The target is a response regulator from the candidate phyla of bacteria. The site on it combines a helical surface with several neighboring loops, and the binder is a 71-residue minibinder that meets it with its second and third helices.

Target sequence: MPKVAIIEDDKPIRDMYSMKLRAAGLEVAEANDGKDGLQLIREFKPDLVLLDLMMPVMSGQQMLRKLREQDWGRSTLVIVLTNLSQNEASMDLRLLRVEKYIVKAYSTPKQVSEMVIEILERYNKLLNPK

Starting binder sequence: GLSPRAREVQAEIERRIKGFNFNNEDDVEQLILIVRVQARKIKSKRDYKRVVSSFFGKYVQQFLNYLRRNQ

Folding the sequences together gives this model.
Amino acid sequence: MPKVAIIEDDKPIRDMYSMKLRAAGLEVAEANDGKDGLQLIREFKPDLVLLDLMMPVMSGQQMLRKLREQDWGRSTLVIVLTNLSQNEASMDLRLLRVEKYIVKAYSTPKQVSEMVIEILERYNKLLNPK
Amino acid sequence: GLSPRAREVQAEIERRIKGFNFNNEDDVEQLILIVRVQARKIKSKRDYKRVVSSFFGKYVQQFLNYLRRNQ
């Protein structure tokens, strides 16, 4: 069962993502800030991380930099959610191996969840016989 | 309180979601988009968060509660 970590500080939104991803047959774990997110990724070992850049304790960029410094986090698939345009938030994203960058104002939780599933399928994380 | 700009944004969101059924997933998904698009007009991080969390805490939470009752 593919594993997704959701790192998002807004609880109703986090719960919407969790509900949708679990209904798709994914195992889901949650954190509400970047510090707890790093610990979660280390322990849960997700196939993909859904990461909000705008968090209060440790920003998503700071968490992502720390993640990529770890042997256990160097290749984890990451989808980033942000309020910022790609131009404003794109500084080190290529160097940090972000798989997809999503501007929140343009994507519903349903659309984000569908993108998660699509990416897991592309990397053959859903145990799809194709 | 909220700044005049944030109050305008709040009022505009209220107008756009008038008549929505918050037990309906498509309507809740649309509410989330409307809030996120409109809230970008708010420059203060504090007011942004207050407006966004108010709508999500009220209407997204209502939908989630509805689903739990009907599972």
């Amino acid at each position: 069962m593919p594993k997704v970590a959701i790192i998002e500080d807004d609880k109703p939104i986090r719960d919407m993502y969790s509900m949708k991803l679990r209904a798709a047959g994914l195992e889901v774990a949650e954190a509400n800030d970047g510090k707890d997110g790093l610990q979660l990724i280390r322990e849960f070992k997700p196939d993909l991380v859904l990461l909000d850049l705008m968090m209060p304790v440790m920003s998503g960029q700071q968490m992502l930099r720390k993640l990529r410094e770890q042997d256990w986090g160097r290749s984890t698939l990451v989808i980033v959610l942000t309020n910022l345009s790609q131009n404003e938030a794109s500084m080190d994203l290529r160097l940090l191996r972000v798989e997809k960058y999503i501007v929140k104002a343009y994507s519903t939780p349903k659309q984000v969840s569908e993108m998660v599933i699509e990416i897991l399928e592309r990397y053959n994380k859903l145990l799809n016989p194709k | 309180g909220l700044s005049p700009r944030a109050r305008e944004v709040q009022a505009e969101i209220e107008r756009r979601i008038k008549g929505f059924n918050f037990n309906n997933e498509d309507d809740v998904e649309q509410l989330i988009l409307i809030v996120r698009v409109q809230a970008r007009k708010i420059k203060s991080k504090r007011d942004y968060k207050r407006v966004v969390s108010s709508f999500f805490g009220k209407y997204v939470q209502q939908f989630l509660n509805y689903l739990r009752r009907n599972q």

On the target, P12, I13, M16 and M19 form a nonpolar patch, bordered by the charged D9, D10, D15 and K20. The site also includes loop residues M54 and N83 and the stretch from K104 to K110. All structures and binding outcomes here are computed, not measured. Each step makes one swap in the best design so far and is judged against that design.

## Step 1: Y48Q

Binder Y48, in helix 3, hydrogen bonds to target N83. Modeling suggests that with Y48Q the binder loses much of its affinity, so the tyrosine stays. The glutamine makes no lasting contact with the target. It may be too short to reach N83, though this swap alone cannot show that the missing bond causes the loss.

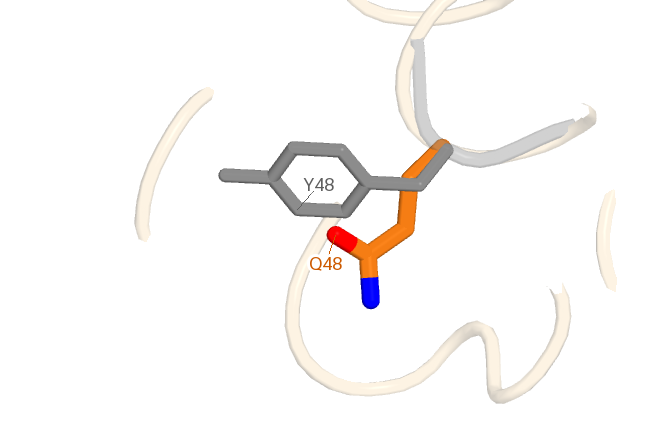
Y48Q with the old binder laid onto the new pose, old side chain gray and new orange; target residues, otherwise blue, are too distant to be drawn. These views use one predicted model apiece and draw its polar contacts as dashes; only those that persist from model to model count as bonds in the text.

## Step 2: E25R

Binder E25, in helix 2, forms a salt bridge with target K20. According to the prediction, E25R makes the binder far worse at holding the target, and the swap is dropped. The variant cannot be placed reliably, so its contacts are unknown. A likely cause is that attraction to the lysine gives way to repulsion between positive charges.

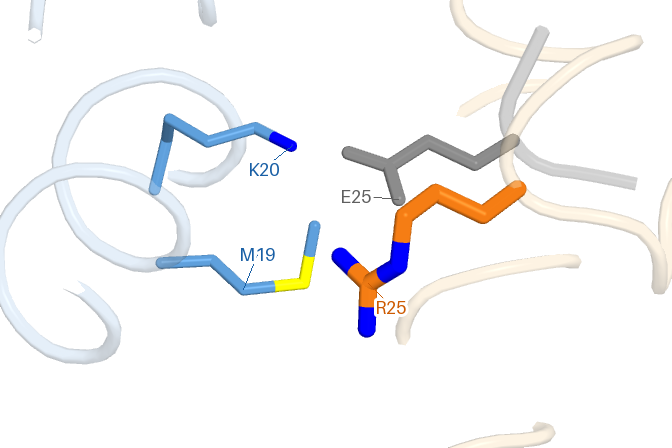
E25R, shown with target M19 and K20.

## Step 3: E29R

Binder E29, in helix 2, pairs with target K20, hydrogen bonds to target T108 and the backbone of K110, and lies against T108, P109 and K110. In the E29R mutant, predicted binding is greatly diminished, and glutamate is kept. No trustworthy bound arrangement emerges. Arginine reverses the charge and cannot accept hydrogen bonds as glutamate does, which probably suits this lysine-flanked spot poorly.

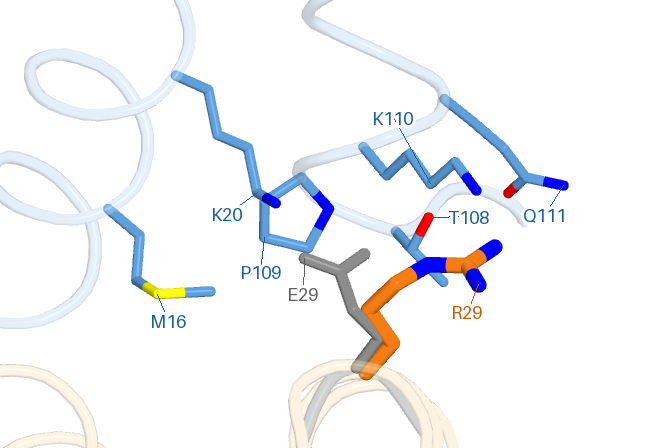
E29R laid onto the earlier design's pose, with target M16, K20, T108, P109, K110 and Q111.

## Step 4: K49F

Binder K49, in helix 3, makes a salt bridge with target D9. The model suggests that K49F severely hinders recognition of the target, so the lysine remains. Where this variant would sit is uncertain. Phenylalanine presumably takes away D9's charge partner and puts a greasy ring beside an acidic loop.

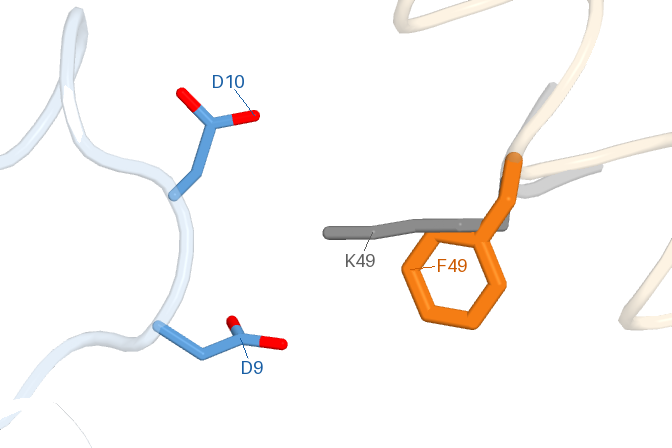
K49F laid onto the earlier design's pose, with target D9 and D10.

## Step 5: K45R

Binder K45, in helix 3, only grazes target M54. Modeling suggests that with K45R the binder gains affinity, and this becomes the best design so far. The arginine rests against M54, while binder R36 loses its hydrogen bond to the backbone of target S107. The broad, flat end of arginine can lie well against methionine, but that contact may not be the source of the gain.

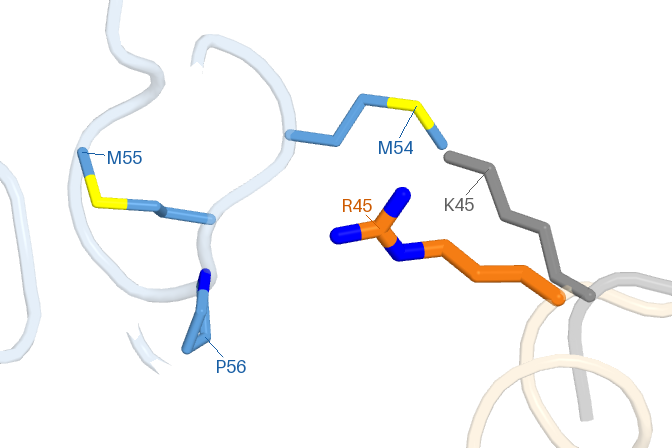
K45R, shown with target M54, M55 and P56.

## Step 6: Y48N

In the design now carrying R45, binder Y48 still hydrogen bonds to target N83. According to the prediction, Y48N leaves the binder about as good at holding the target, and tyrosine is retained. The asparagine has no persistent target contact; elsewhere, binder V60 gains contact with target M16.

Both glutamine and asparagine give up the bond to N83, so its loss cannot by itself explain step 1. The two swaps are made in different backgrounds, and the contacts leave their different outcomes unexplained.

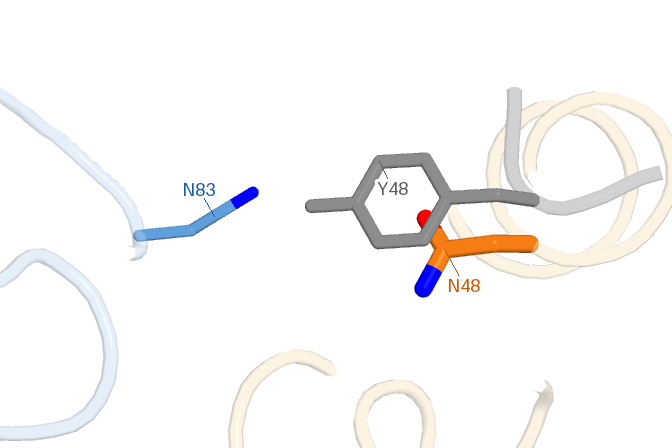
Y48N, shown with target N83.

## Step 7: L33N

Binder L33, in helix 2, lies across target Y106, S107 and T108. In the L33N mutant, computed binding is diminished, so leucine stays. The asparagine hydrogen bonds to the backbone of target A105, and binder R40 trades its bond to target Y106 for one to the backbone of target N83. The new polar contact apparently does not repay the loss of leucine's nonpolar cover over this loop.

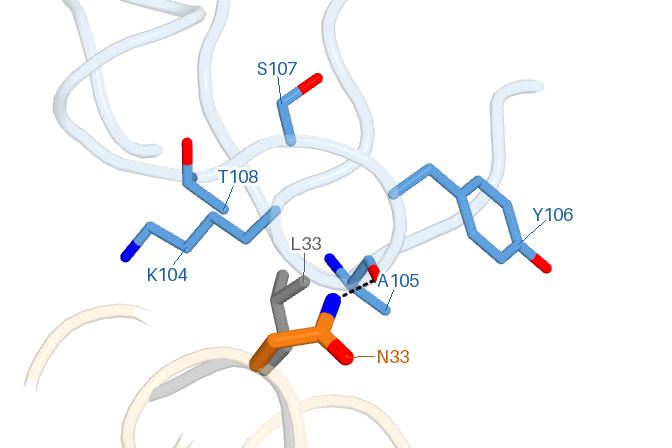
L33N, shown with target K104, A105, Y106, S107 and T108.

## Step 8: V28I

Binder V28, in helix 2, has only marginal contact with target M16. The model suggests that V28I has little effect on recognition, and it is not adopted. Isoleucine also just brushes M16, although binder V60 gains contact with that methionine. Position 28 seems too peripheral for an extra carbon to matter.

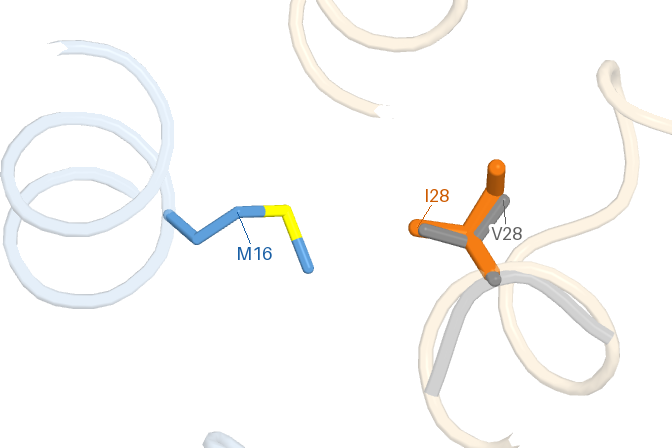
V28I, shown with target M16.

## Step 9: E29Q

Binder E29 still bridges to target K20 and nestles against target T108, P109 and K110, with hydrogen bonds to T108 and the K110 backbone. Modeling suggests that with E29Q the binder loses affinity, and the swap is discarded.

Glutamine keeps the backbone bond and still touches T108, but the other interactions go, as does the contact of binder L64 with target D15. Since glutamine is nearly the same shape as glutamate, the negative charge probably matters. That fits the larger predicted loss when the charge is reversed in step 3.

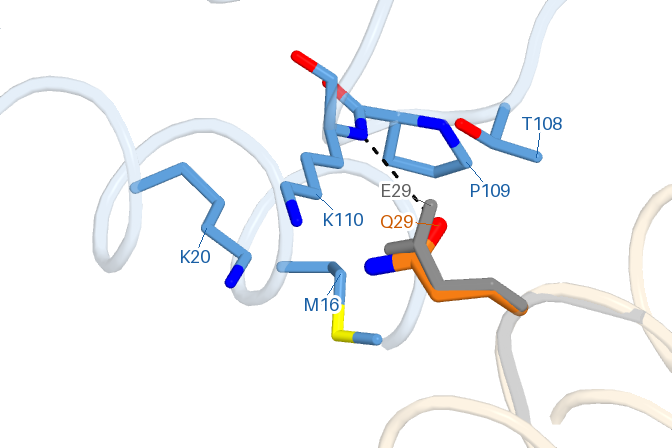
E29Q, shown with target M16, K20, T108, P109 and K110.

## Step 10: F56W

Binder F56, in helix 3, sits against target D10, P12 and I13. According to the prediction, F56W makes the binder neither clearly better nor worse at holding the target, so phenylalanine remains. Tryptophan covers the same residues, binder R36 regains its bond to the target S107 backbone, and binder V60 meets target M16. Either aromatic side chain appears sufficient for this patch.

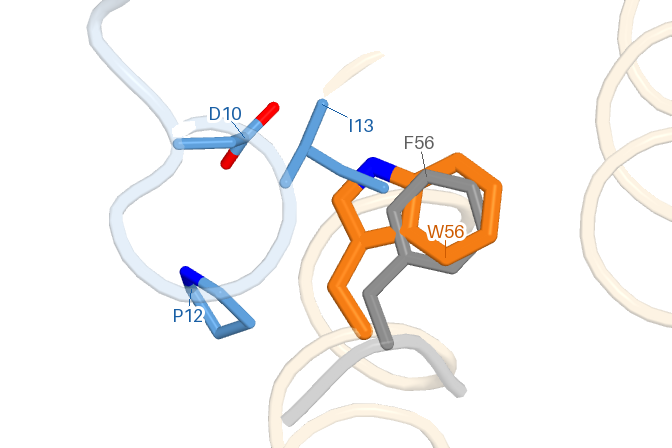
F56W, shown with target D10, P12 and I13.

## Step 11: R45E

Binder R45, introduced in step 5, leans on target M54. In the R45E mutant, predicted binding is roughly preserved, and arginine is carried forward. The glutamate has no stable contact with the target. Losing the M54 contact and reversing the charge cost little, so neither looks essential, and the contacts do not account for the earlier gain from K45R.

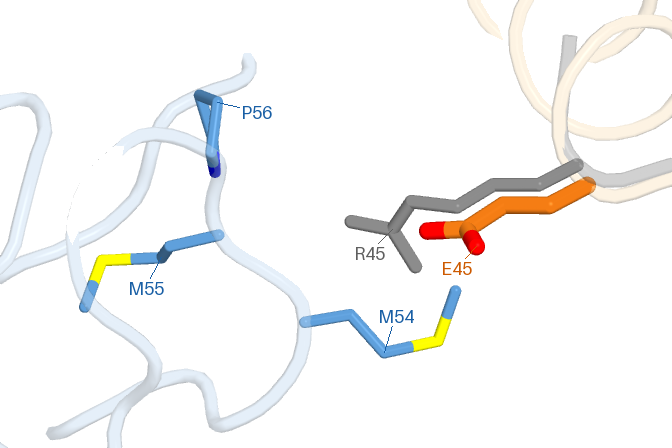
R45E, shown with target M54, M55 and P56.

## Step 12: V37R

Binder V37, in helix 2, touches target A105. The model suggests that V37R enhances recognition of the target, and the best design so far now carries K45R+V37R.

Arginine keeps the contact with A105, hydrogen bonds to its backbone and extends to target Y106. Binder V60 also gains contact with target M16, while binder R36 loses contact with A105. The benefit plausibly comes from reach: a long side chain can lie along the loop and still offer a hydrogen bond to a backbone carbonyl.

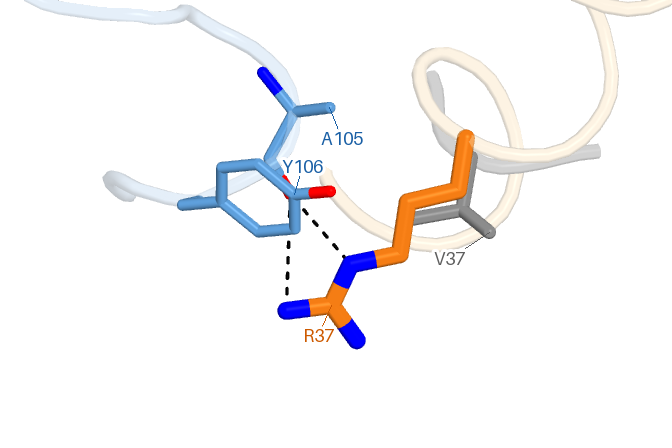
V37R, shown with target A105 and Y106.

## Step 13: I32F

Binder I32, in helix 2, contacts target I13 and P109. Modeling suggests that with I32F the binder retains about the same affinity, and isoleucine is kept. The ring touches target M16 and P109.

Elsewhere, binder R36 and S53 gain hydrogen bonds to target Y17 and D10, respectively, and binder Y48 settles against target N83. However, binder F56 parts from target D10 and binder L64 from target P12. These gains and losses may simply offset each other.

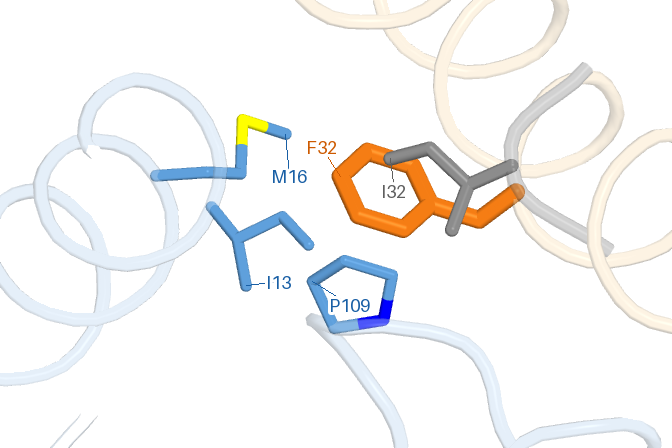
I32F, shown with target I13, M16 and P109.

## Step 14: L64Y

Binder L64, in helix 3, fits against target P12, D15 and M16. According to the prediction, L64Y makes the binder much worse at holding the target, so leucine stays.

Tyrosine retains only the M16 contact. Binder Q61 picks up target P12 and D15, and binder R36 touches target A105, but binder V60 loses M16 and binder E29 loses both its packing and its hydrogen bond with target T108. Changes on both helices suggest that the larger, more polar ring fits poorly and shifts how the binder sits.

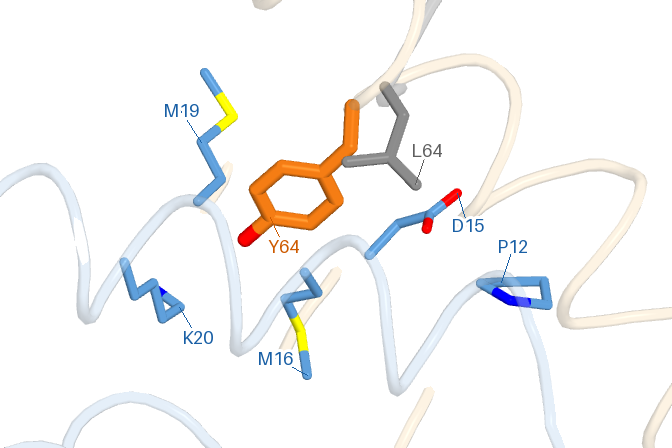
L64Y, shown with target P12, D15, M16, M19 and K20.

## Step 15: L67R

Binder L67, in helix 3, rests on target M19. In the L67R mutant, modeled binding is essentially preserved, and the swap is not taken up. Arginine touches M19 too. Its hydrocarbon stem can probably stand in for leucine while its charged end stays in water.

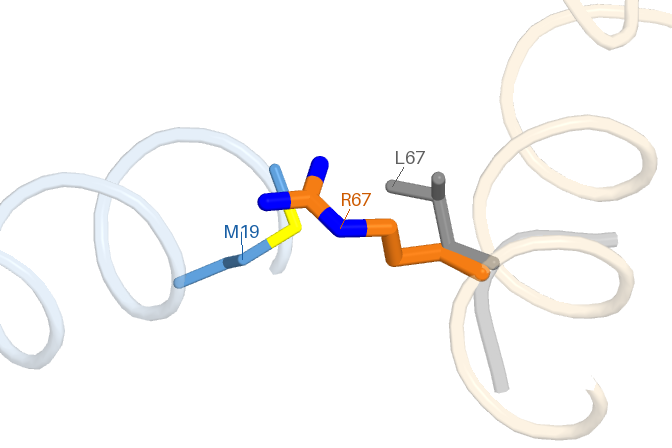
L67R, shown with target M19.

## Step 16: E25K

Binder E25 still has its salt bridge to target K20. The model suggests that E25K hinders recognition of the target, so glutamate remains. The new lysine hardly meets K20, and binder L64 loses contact with target D15. As with E25R, a positive charge replaces K20's acidic partner, which is the likely reason for both losses.

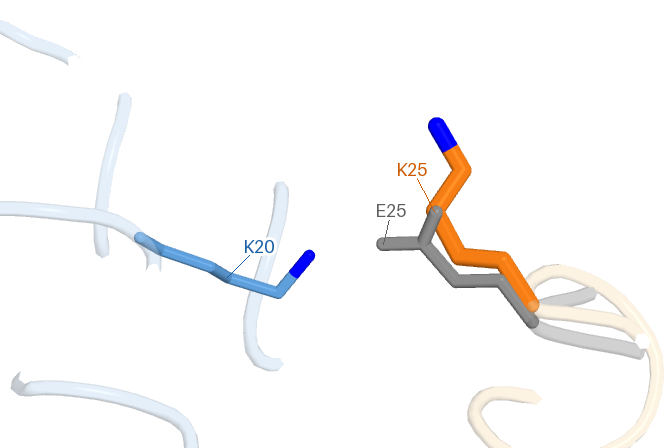
E25K, shown with target K20.

## Step 17: R40W

Binder R40, in helix 2, hydrogen bonds to target Y106. Modeling suggests that with R40W the binder keeps roughly its affinity, and arginine stays. Tryptophan gives up the bond and lies against target N83, perhaps exchanging one modest interaction for another of similar worth.

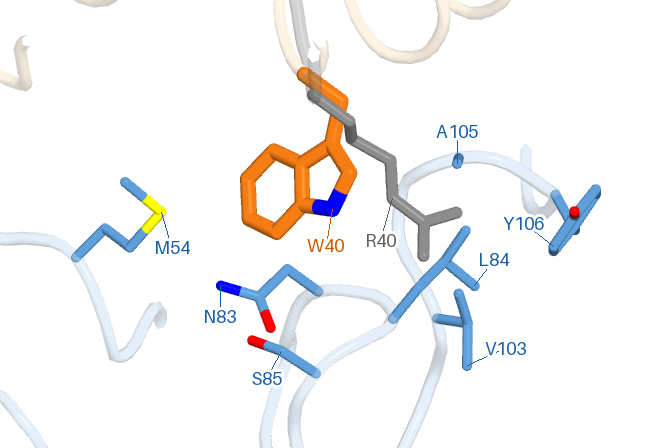
R40W, shown with target M54, N83, L84, S85, V103, A105 and Y106.

## Step 18: R36F

Binder R36, in helix 2, lies against target K104, bringing their positive charges close together. According to the prediction, R36F makes the binder better at holding the target, and the swap is kept.

Phenylalanine contacts target I13, N83, K104 and A105, and its own backbone hydrogen bonds to N83. Binder R40 now touches N83 and bonds to that residue's backbone, and binder E29 gains contact with target M16. Relief of charge repulsion and broader packing probably both help, though this swap cannot separate them.

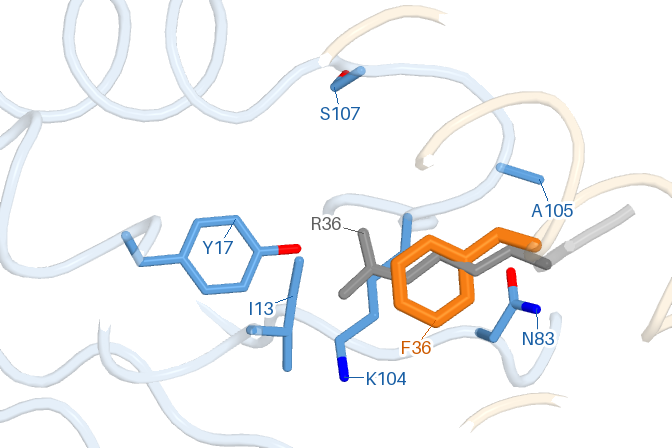
R36F, shown with target I13, Y17, N83, K104, A105 and S107.

## The final design

The best design overall carries K45R+V37R+R36F. It is predicted to bind far better than the starting design, and its interface is modeled with confidence.

Final binder sequence: GLSPRAREVQAEIERRIKGFNFNNEDDVEQLILIVFRQARKIKSRRDYKRVVSSFFGKYVQQFLNYLRRNQ

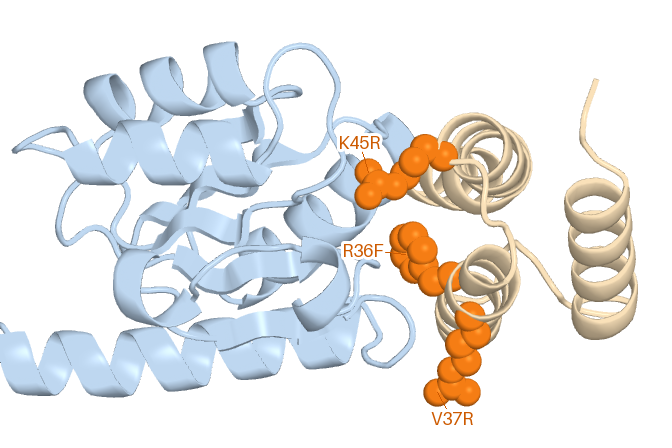
The whole final complex, with the target pale blue, the binder pale orange and the side chains changed by K45R+V37R+R36F as orange spheres.

## What this target wants from a binder

The predictions favor a nonpolar center with matching charges around it. On binder helix 2, that means phenylalanine at 36, between target I13 and the N83 and K104 loops, and leucine at 33, across target Y106 to T108. Arginine is favored at 37, where it reaches the backbone of target A105. On helix 3, leucine at 64 and an aromatic residue at 56 suit the target patch of P12, I13 and M16.

For charge, the predictions favor glutamate at binder 25, facing target K20, and lysine at binder 49, facing target D9. They also favor glutamate at binder 29, which in the final model bonds to target T108 and the K110 backbone, although its earlier salt bridge is absent. Tyrosine at binder 48 and arginine at 45 are reasonable choices, but the evidence for each is mixed. Binder positions 28, 32, 40 and 67 tolerate the one alternative tried at each.

The changes to avoid in the binder, by these predictions, are a positive charge at 25, 29 or 36, a neutral amide at 29, a short polar residue at 33, glutamine at 48, phenylalanine at 49 and a bulky tyrosine at 64.